Editing a minibinder against an NlpC/P60 domain

The starting design is a 79-residue minibinder that sits mostly against the loops of its target, an NlpC/P60 domain-containing protein from Lactobacillaceae. All structures and effects on binding here are computed judgments from a prediction of the interface, not measurements.

Starting design: MDARFAKVKEKLKDDVTDVRRFEHDGRTLLLVFPKDDEGGGLPLVVNVSPDDEDPMIVAVDPPFDTAKLRKLAEQTSPQ

Target: MKLHTKILLTLVAFFTLSFAGFQDAQASKAADTDVSYSAVYKVAKQNLGKPYVYGATGPSAFDCSGFTSYVYKKAASVTLPRTAQAQYNAGQKVSYKNLQKGDLVFFGWSAASISHVGLYIGNGKMIDAQNRGVITETVKAPWWNYVGSAHVVNFDSDDATDD

A model of the two together, with the target as the first chain:
């Protein structure tokens, strides 16, 4: 009758993350993805300086959610929803103080009116596509109204235990 | 209206070099020029809530391409 939908996330990444042999394959990094944060950051950084174009999804230009979608698709084969609002709605919510590198940060008038998204890269910074182009900038700048954050991909080694 | 923009300028004064008004699609928006150069000297487009006493500031993602923004910033620059 009832489905336990959370079970499927652990299916694949179990085997692909740990050929380096430093942990048991059963106890290794979370099976949710076979990508590292450094792979995501590498793709994001490679696109710095590219222009903002409304509706663009890469590779030559981006809008805000087109950039986050491109990065995660390219680096991790993860498909994000197209709009910033949909990315916010779909993501596992995380508080600002618990942000991890690779999480998404969201801005707008409210949780129901998201207008912007960026890729959190640590130290209060994000890479985002906004009308000045793809840049690195401060998350908590006075012109951004931070609304919330979402966890998209589990990079932590602690998450490998969910059997 | 001017009261909201004065409040916004005061809120941003330590973080920006300039704030300029411009009209777009019947709306008054702000160009905000950050002191940092992370955006290559380009301004942000900012919207402001209608609350005159405590206006909320949101960097807006209107459909402004970087090329259009660069041109707009040139047209509104003081001499």
């Amino acid at each position: 009758m009832k489905l336990h939908t959370k079970i499927l996330l652990t299916l694949v990444a179990f085997f692909t993350l740990s050929f380096a042999g430093f942990q048991d394959a059963q106890a290794s990094k979370a099976a949710d993805t076979d990508v590292s944060y450094s792979a995501v950051y590498k793709v994001a950084k490679q696109n710095l300086g590219k222009p903002y174009v409304y509706g663009a999804t890469g590779p030559s230009a981006f809008d805000c959610s087109g950039f986050t979608s491109y990065v995660y698709k390219k680096a991790a084969s993860v498909t994000l929803p197209r709009t910033a609002q949909a990315q916010y709605n779909a993501g596992q919510k995380v508080s600002y103080k618990n942000l991890q590198k690779g999480d998404l940060v969201f801005f707008g008038w409210s949780a129901a009116s998201i207008s912007h998204v960026g890729l959190y890269i640590g130290n209060g910074k994000m890479i985002d596509a906004q009308n000045r182009g793809v840049i690195t900038e401060t998350v908590k700048a006075p012109w951004w109204n931070y609304v919330g954050s979402a966890h998209v991909v589990n990079f932590d080694s602690d998450d490998a235990t969910d059997d | 209206m001017d009261a909201r923009f004065a409040k916004v300028k005061e809120k941003l004064k330590d973080d920006v070099t300039d704030v300029r008004r411009f009209e777009h699609d019947g709306r008054t928006l702000l160009l905000v020029f950050p002191k940092d150069d992370e955006g290559g000297g380009l301004p942000l487009v900012v919207n402001v809530s209608p609350d005159d006493e405590d206006p909320m500031i949101v960097a807006v993602d209107p459909p402004f391409d970087t090329a259009k923004l660069r041109k707009l910033a040139e047209q509104t620059s003081p001499q």

The binder's first helix and strands cover target Pro142, Trp143, Trp144 and Trp109. Its second helix and the preceding loop meet target Pro51 to Tyr54 and Asn131 to Gly133. Each mutant edits the best binder so far, called the reference, and its edits carry forward only if it replaces that reference.

Q: What does L12F+G39Q+A59M+T66E do? Binder Leu12 touches target Pro142 and Trp143, Gly39 grazes target Arg132 and Ile135, Ala59 meets target Trp144, and Thr66 hydrogen-bonds to the target backbone.

A: The mutant is a far poorer predicted binder. It cannot be placed reliably on the target, so contacts cannot single out a responsible edit.

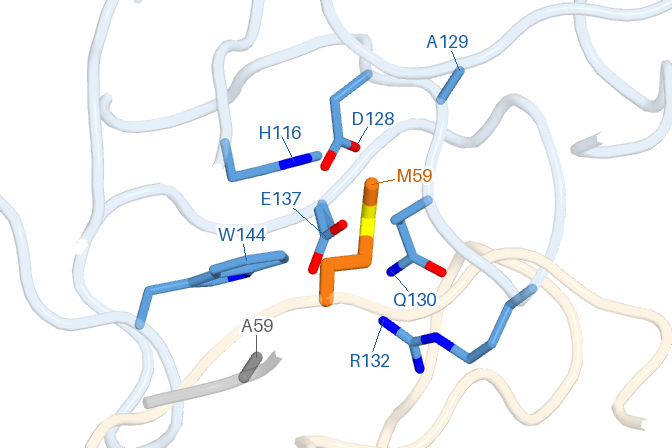
A59M overlaid on the reference pose near target His116 and Trp144, with the old side chain gray, the new one orange and target residues blue. These views use one predicted model apiece and draw its polar contacts as dashes; the text follows the consensus of the predictions, so the two can differ.

Q: How does D15Y+L69V fare? Binder Asp15 rests on target Pro142, and Leu69 on target Asn131 and Arg132.

A: It is expected to be a stronger binder and becomes the reference. Tyr15 stays on target Pro142, while Val69 keeps only target Asn131. An aromatic ring may suit proline's nonpolar surface better than a carboxylate does, though neither edit is tested alone.

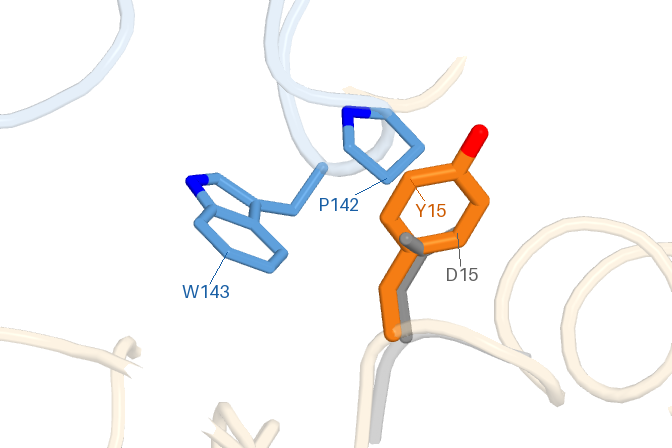
D15Y beside target Pro142 and Trp143.

Q: What follows from L12M+L44M+V45E+S49P? Binder Leu12 and Leu44 share target Trp143, the Val45 backbone hydrogen-bonds to target Asn131, and Ser49 touches target Trp109.

A: These edits are predicted to destabilize the complex greatly. The methionines and proline keep their partners, but Glu45 has no lasting contact, and binder Ile57 loses a backbone bond to target Asn145. Replacing a strand-favoring valine with a charge may disturb the sheet.

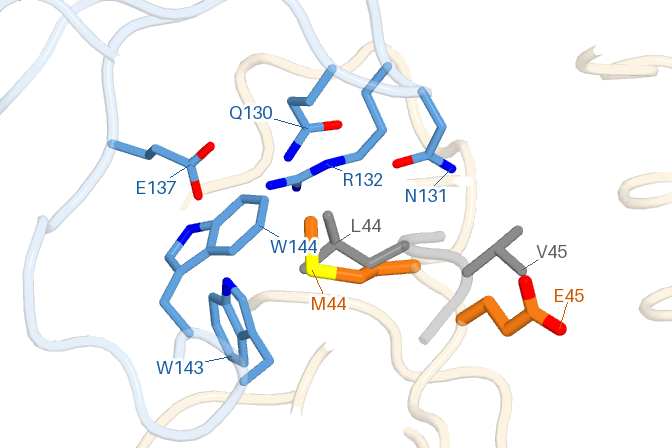
L44M+V45E near target Asn131, Arg132 and Trp143.

Q: Binder Ala59 only brushes target Ser115 and Trp144 in this reference. What does A59E do?

A: Predicted binding is about the same, so the reference stays. Glu59 lies against target Trp144 and hydrogen-bonds to target His116. The cost of taking a carboxylate out of water may cancel the new bond's benefit.

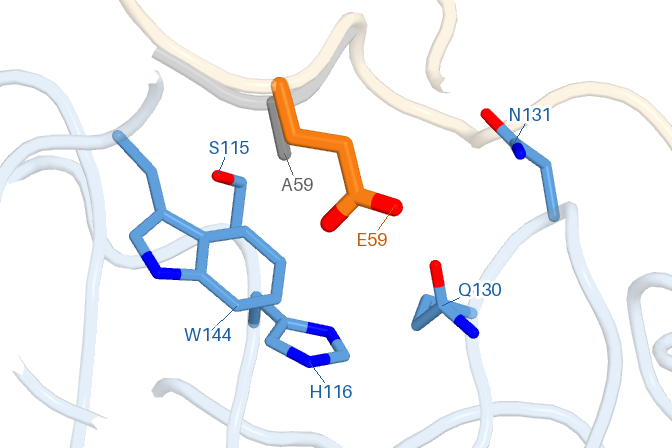
A59E with target Ser115, His116 and Trp144.

Q: What about P43L+F64G? The backbone of binder Pro43 hydrogen-bonds to target Asn131, and Phe64 lightly touches target Tyr52 and Asn131.

A: A much weaker binder is expected. The pose shifts, Leu43 only grazes target Asn131, Gly64 loses steady contact, and binder Val45 gives up its backbone bond. Removing a proline and adding a glycine may loosen the loops that position these contacts.

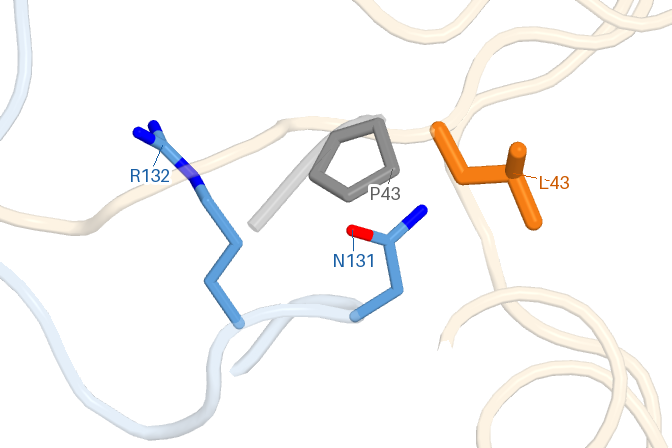
P43L beside target Asn131 and Arg132.

Q: How does L44V+M56L+D65V+T66S compare? Binder Leu44 touches target Arg132 and Trp143, Met56 touches target Trp109 and Asn145, and Asp65 and Thr66 hydrogen-bond to the target backbone.

A: It is a poorer predicted binder. Val44 and Leu56 keep their partners, but Val65 disengages and Ser66 merely skims target Tyr52. The lost hydrogen bonds are a likely cause, although the edits are not separated.

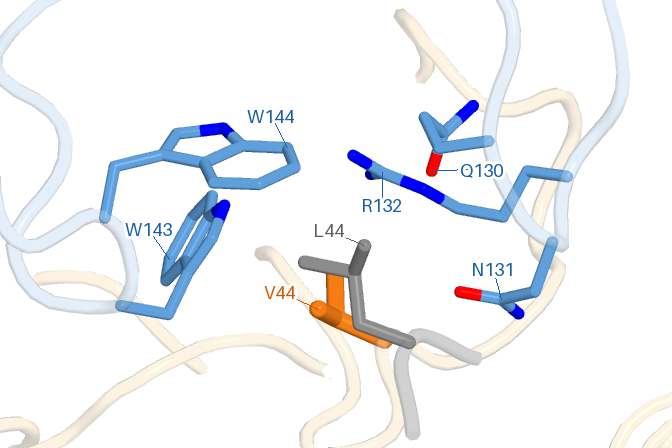
L44V near target Arg132 and Trp143.

Q: What happens with E38S+L42Y+M56N+P62V? Binder Glu38 grazes target Ile135 and Thr136, Leu42 meets target Arg132, Met56 meets target Trp109 and Asn145, and Pro62 meets target Tyr54.

A: Predicted binding hardly moves, and the edits are dropped. Ser38 and Tyr42 make only light contact, Asn56 keeps target Trp109, and Val62 keeps target Tyr54. These loop positions seem tolerant, unless opposing effects cancel.

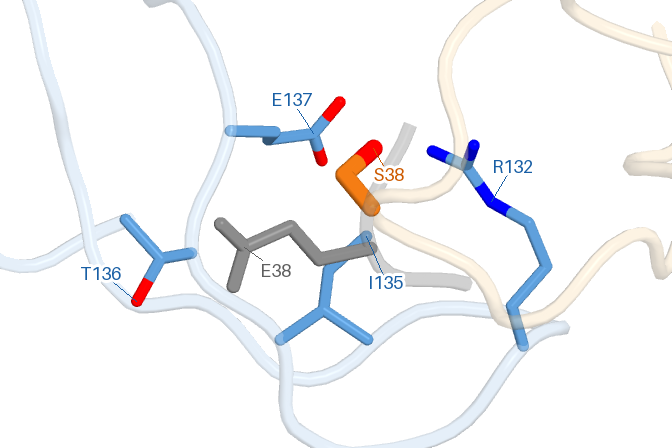
E38S with target Arg132, Ile135, Thr136 and Glu137.

Q: Binder Leu12 lies against target Pro142 and Trp143. What does L12E do?

A: The edit is predicted to stabilize the complex and enters the reference. Glu12 keeps only target Pro142. Target Trp143 also loses binder Val16 and Val32, but gains contact with binder Tyr15 and a backbone hydrogen bond with binder Ala59. The benefit may come from this resettling more than from the charge.

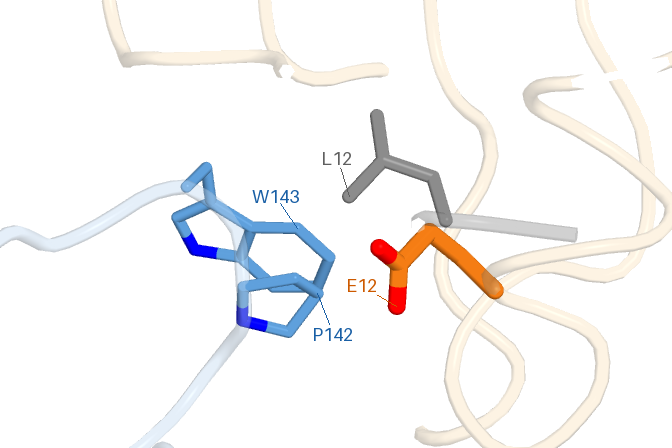
L12E beside target Pro142 and Trp143.

Q: What is the effect of K7R+E12L? Binder Lys7 has no lasting target contact, and Glu12 touches target Pro142.

A: This mutant is expected to be a weaker binder. Arg7 stays out of contact, and Leu12 regains target Trp143, which loses binder Tyr15 and the bond to binder Ala59. That largely reverses the previous resettling, suggesting position 12 is responsible.

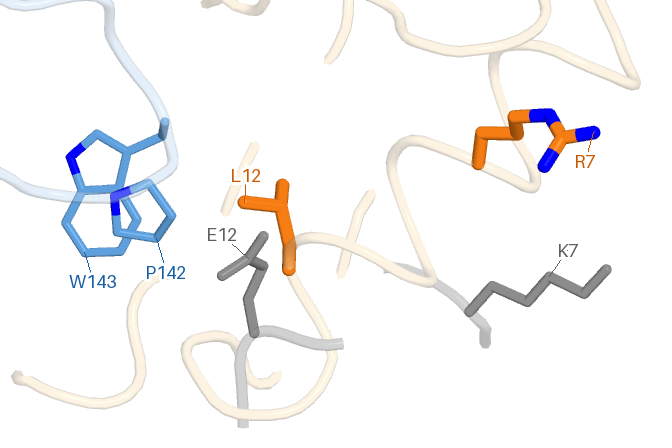
K7R+E12L with target Pro142 and Trp143.

Q: Binder Glu38 now rests on target Thr136. How does the charge reversal E38R fare?

A: It makes no clear difference to predicted binding and is not kept. Arg38 just brushes target Ile135 and Thr136, so charge here seems to matter little.

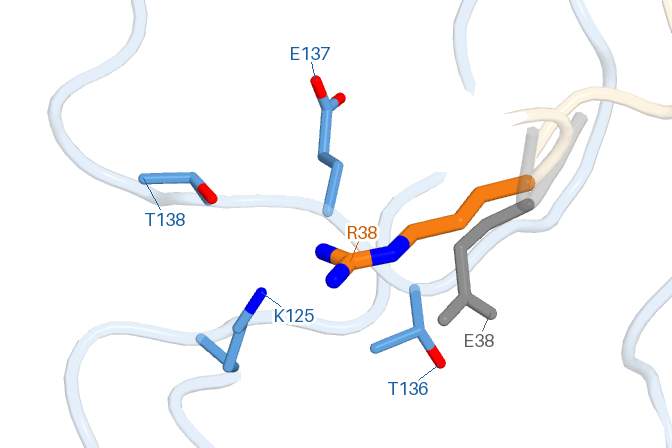
E38R near target Lys125, Thr136 and Glu137.

Q: What does L44I+T66E do? Binder Leu44 touches target Trp143. Binder Thr66 sits on target Pro51 and hydrogen-bonds to the backbone of target Tyr52, Asn131 and Gly133.

A: The pair is predicted to destabilize the complex severely, and no dependable pose emerges. Glutamate is longer than threonine and lacks its hydroxyl donor, so it probably fits this backbone-lined site badly. L44I may also contribute.

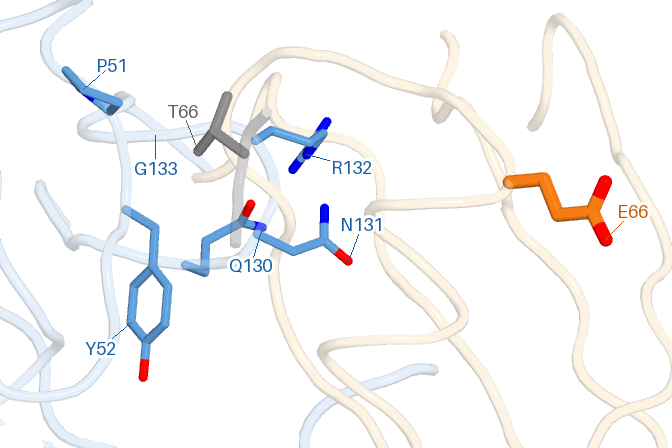
T66E overlaid on the reference pose near target Pro51, Tyr52, Asn131 and Gly133.

Q: And E38F+V45P+P62Q+T66E? Binder Glu38 touches target Thr136, Val45 bonds to target Asn131, Pro62 touches target Tyr54, and Thr66 bridges the target loops as before.

A: The result is a far poorer predicted binder with no trustworthy placement. T66E is again a suspect, but proline at binder position 45 also removes a backbone hydrogen-bond donor and could distort the strand.

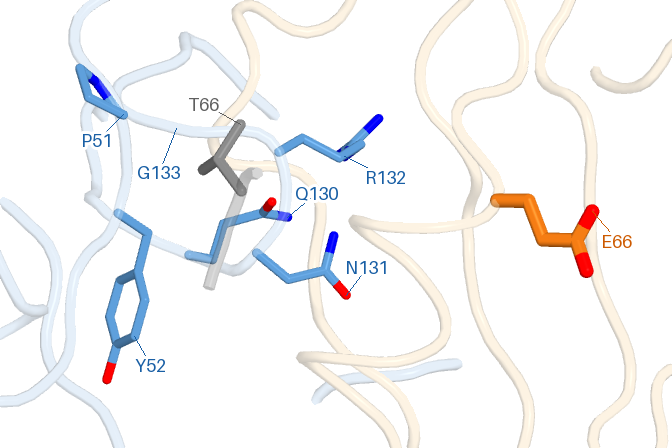
T66E laid onto the reference pose beside target Tyr52, Asn131 and Gly133.

Q: How does V45G+A59Y+F64H+T66M compare? Binder Val45 bonds to target Asn131, Ala59 to target Trp143, and Thr66 to target Tyr52, Asn131 and Gly133. Binder Phe64 grazes target Tyr52 and Asn131.

A: It is expected to be a much weaker binder, with a pose too uncertain to interpret. Losing the threonine hydroxyl, putting glycine in a strand and adding tyrosine's bulk are all plausible causes.

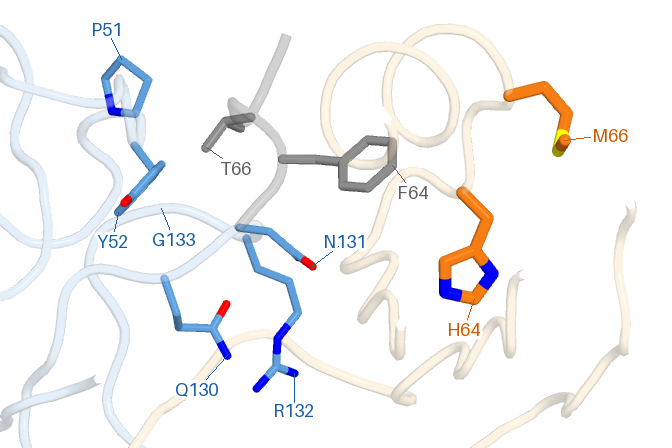
F64H+T66M overlaid on the reference pose near target Pro51, Tyr52 and Asn131.

Q: What comes of A6E+E12L+N47E+P62A? Binder Ala6 and Asn47 lack steady contacts, Glu12 touches target Pro142, and Pro62 touches target Tyr54.

A: This is a better predicted binder, and all four edits enter the reference. Glu6 stays off the target, Leu12 touches target Pro142, and Glu47 reaches target Trp109, as do binder Ser49 and Met56. Ala62 keeps target Tyr54 and adds a backbone hydrogen bond to target Tyr52, perhaps through the amide hydrogen that proline lacks. These gains may outweigh any cost of restoring Leu12, but no edit is isolated.

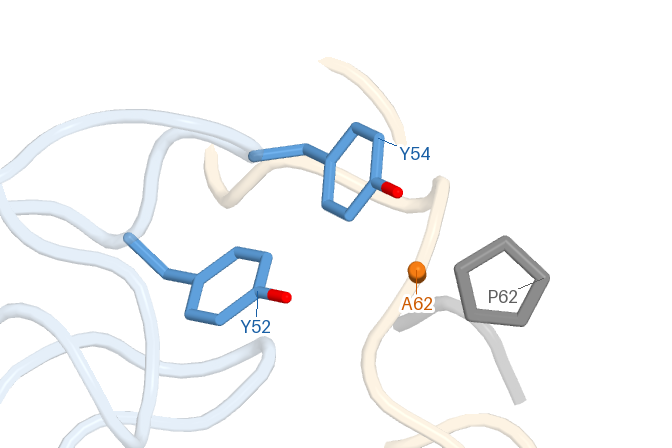
P62A beside target Tyr52 and Tyr54.

Q: Binder Leu12 touches target Pro142, and Asp36 forms a salt bridge with target Arg132. What does L12Q+D36R do?

A: These edits are predicted to destabilize the complex. Gln12 keeps its partner, whereas Arg36 loses the salt bridge and lies near the positive target Lys125. Trading attraction for repulsion is the likelier explanation.

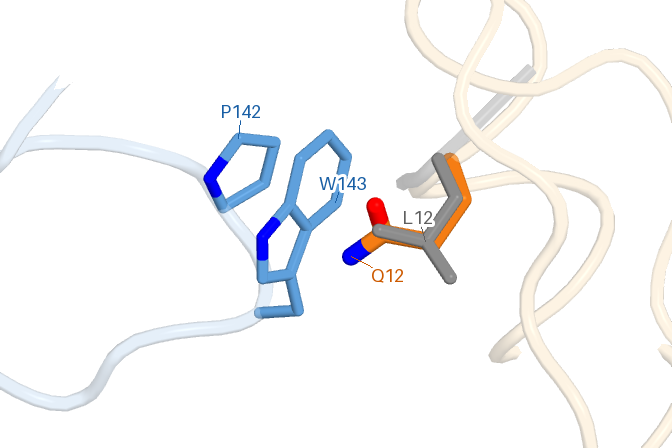
L12Q with target Pro142 and Trp143.

Q: What about D61S+D65F? Binder Asp61 touches target Tyr52 and Gln130 and hydrogen-bonds to target His116 and Asn131. Binder Asp65 touches target Val53 and bonds to the backbone of target Tyr54.

A: A weaker binder is expected. Ser61 loses target His116 and Gln130, and Phe65 lies against target Val53 and Tyr54 without the hydrogen bond. Added nonpolar contact apparently cannot replace what the carboxylates supply.

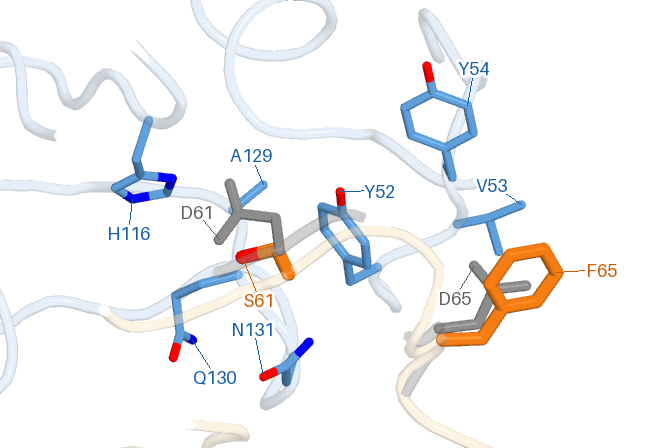
D61S+D65F among target Tyr52, Val53, Tyr54 and His116.

Q: Binder Phe64 now hydrogen-bonds to target Asn131 through its backbone. How does F64L fare?

A: It is a poorer predicted binder, although Leu64 keeps that bond. Binder Asp61 loses close contact with target His116, and binder Glu38 changes partners. The ring may brace the loop, but its direct contacts do not explain the result.

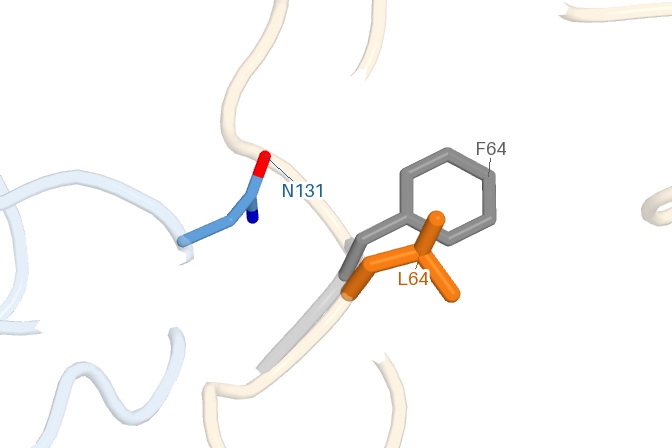
F64L beside target Asn131.

Q: What does G39D+F64M do? Binder Gly39 skims target Arg132 and Ile135, and Phe64 bonds to target Asn131.

A: The pair is predicted to destabilize the complex greatly. Yet Asp39 gains a salt bridge with target Arg132 and Met64 keeps the backbone bond, while binder Glu38 leaves target Ile135. These contacts do not account for so large a drop; the loops may need glycine's flexibility or phenylalanine's shape.

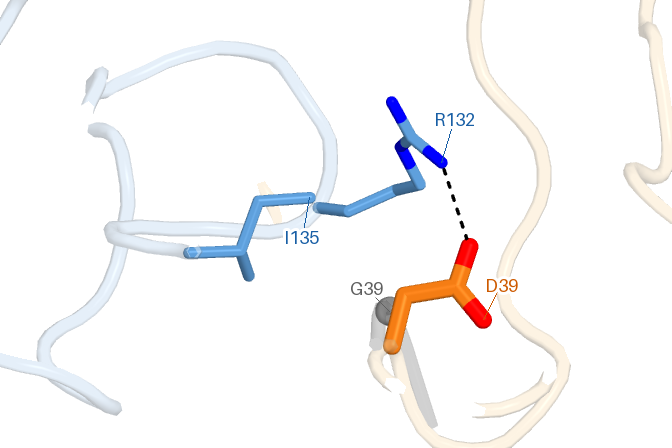
G39D near target Arg132 and Ile135.

The best design overall is the reference formed by A6E+E12L+N47E+P62A. It differs from the start by A6E+D15Y+N47E+P62A+L69V and is a far better predicted binder, with a confidently modelled interface.

Final design: MDARFEKVKEKLKDYVTDVRRFEHDGRTLLLVFPKDDEGGGLPLVVEVSPDDEDPMIVAVDAPFDTAKVRKLAEQTSPQ

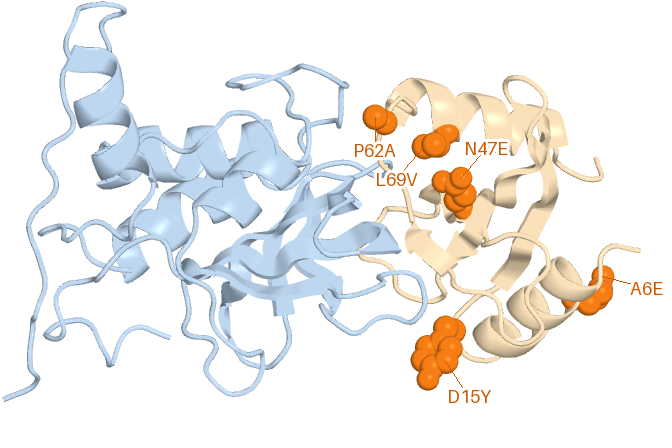
The whole final complex, with the target pale blue, the binder pale orange and side chains that differ from the start as orange spheres.

The predictions favor a binder that hydrogen-bonds to the target loops around Tyr52 and Asn131. On the binder, that means threonine at 66, aspartates at 61 and 65, phenylalanine at 64, and backbone groups available for bonding at Val45 and Ala62. They also favor nonpolar cover for target Pro142, Trp143, Trp144 and Trp109, supplied by binder Tyr15, Val16, Pro34, Leu44 and residues 56 to 59, along with an acid at binder position 36 facing target Arg132.

Binder position 38 appears permissive, and position 12 need not be hydrophobic, since glutamate is favored there when tested alone. The predictions argue against replacing binder Phe64, even with leucine. Every mutant that alters binder Thr66, Val45, Leu44, Pro43 or Gly39, or puts a positive charge at 36, is also a poorer predicted binder, though those edits always come with others.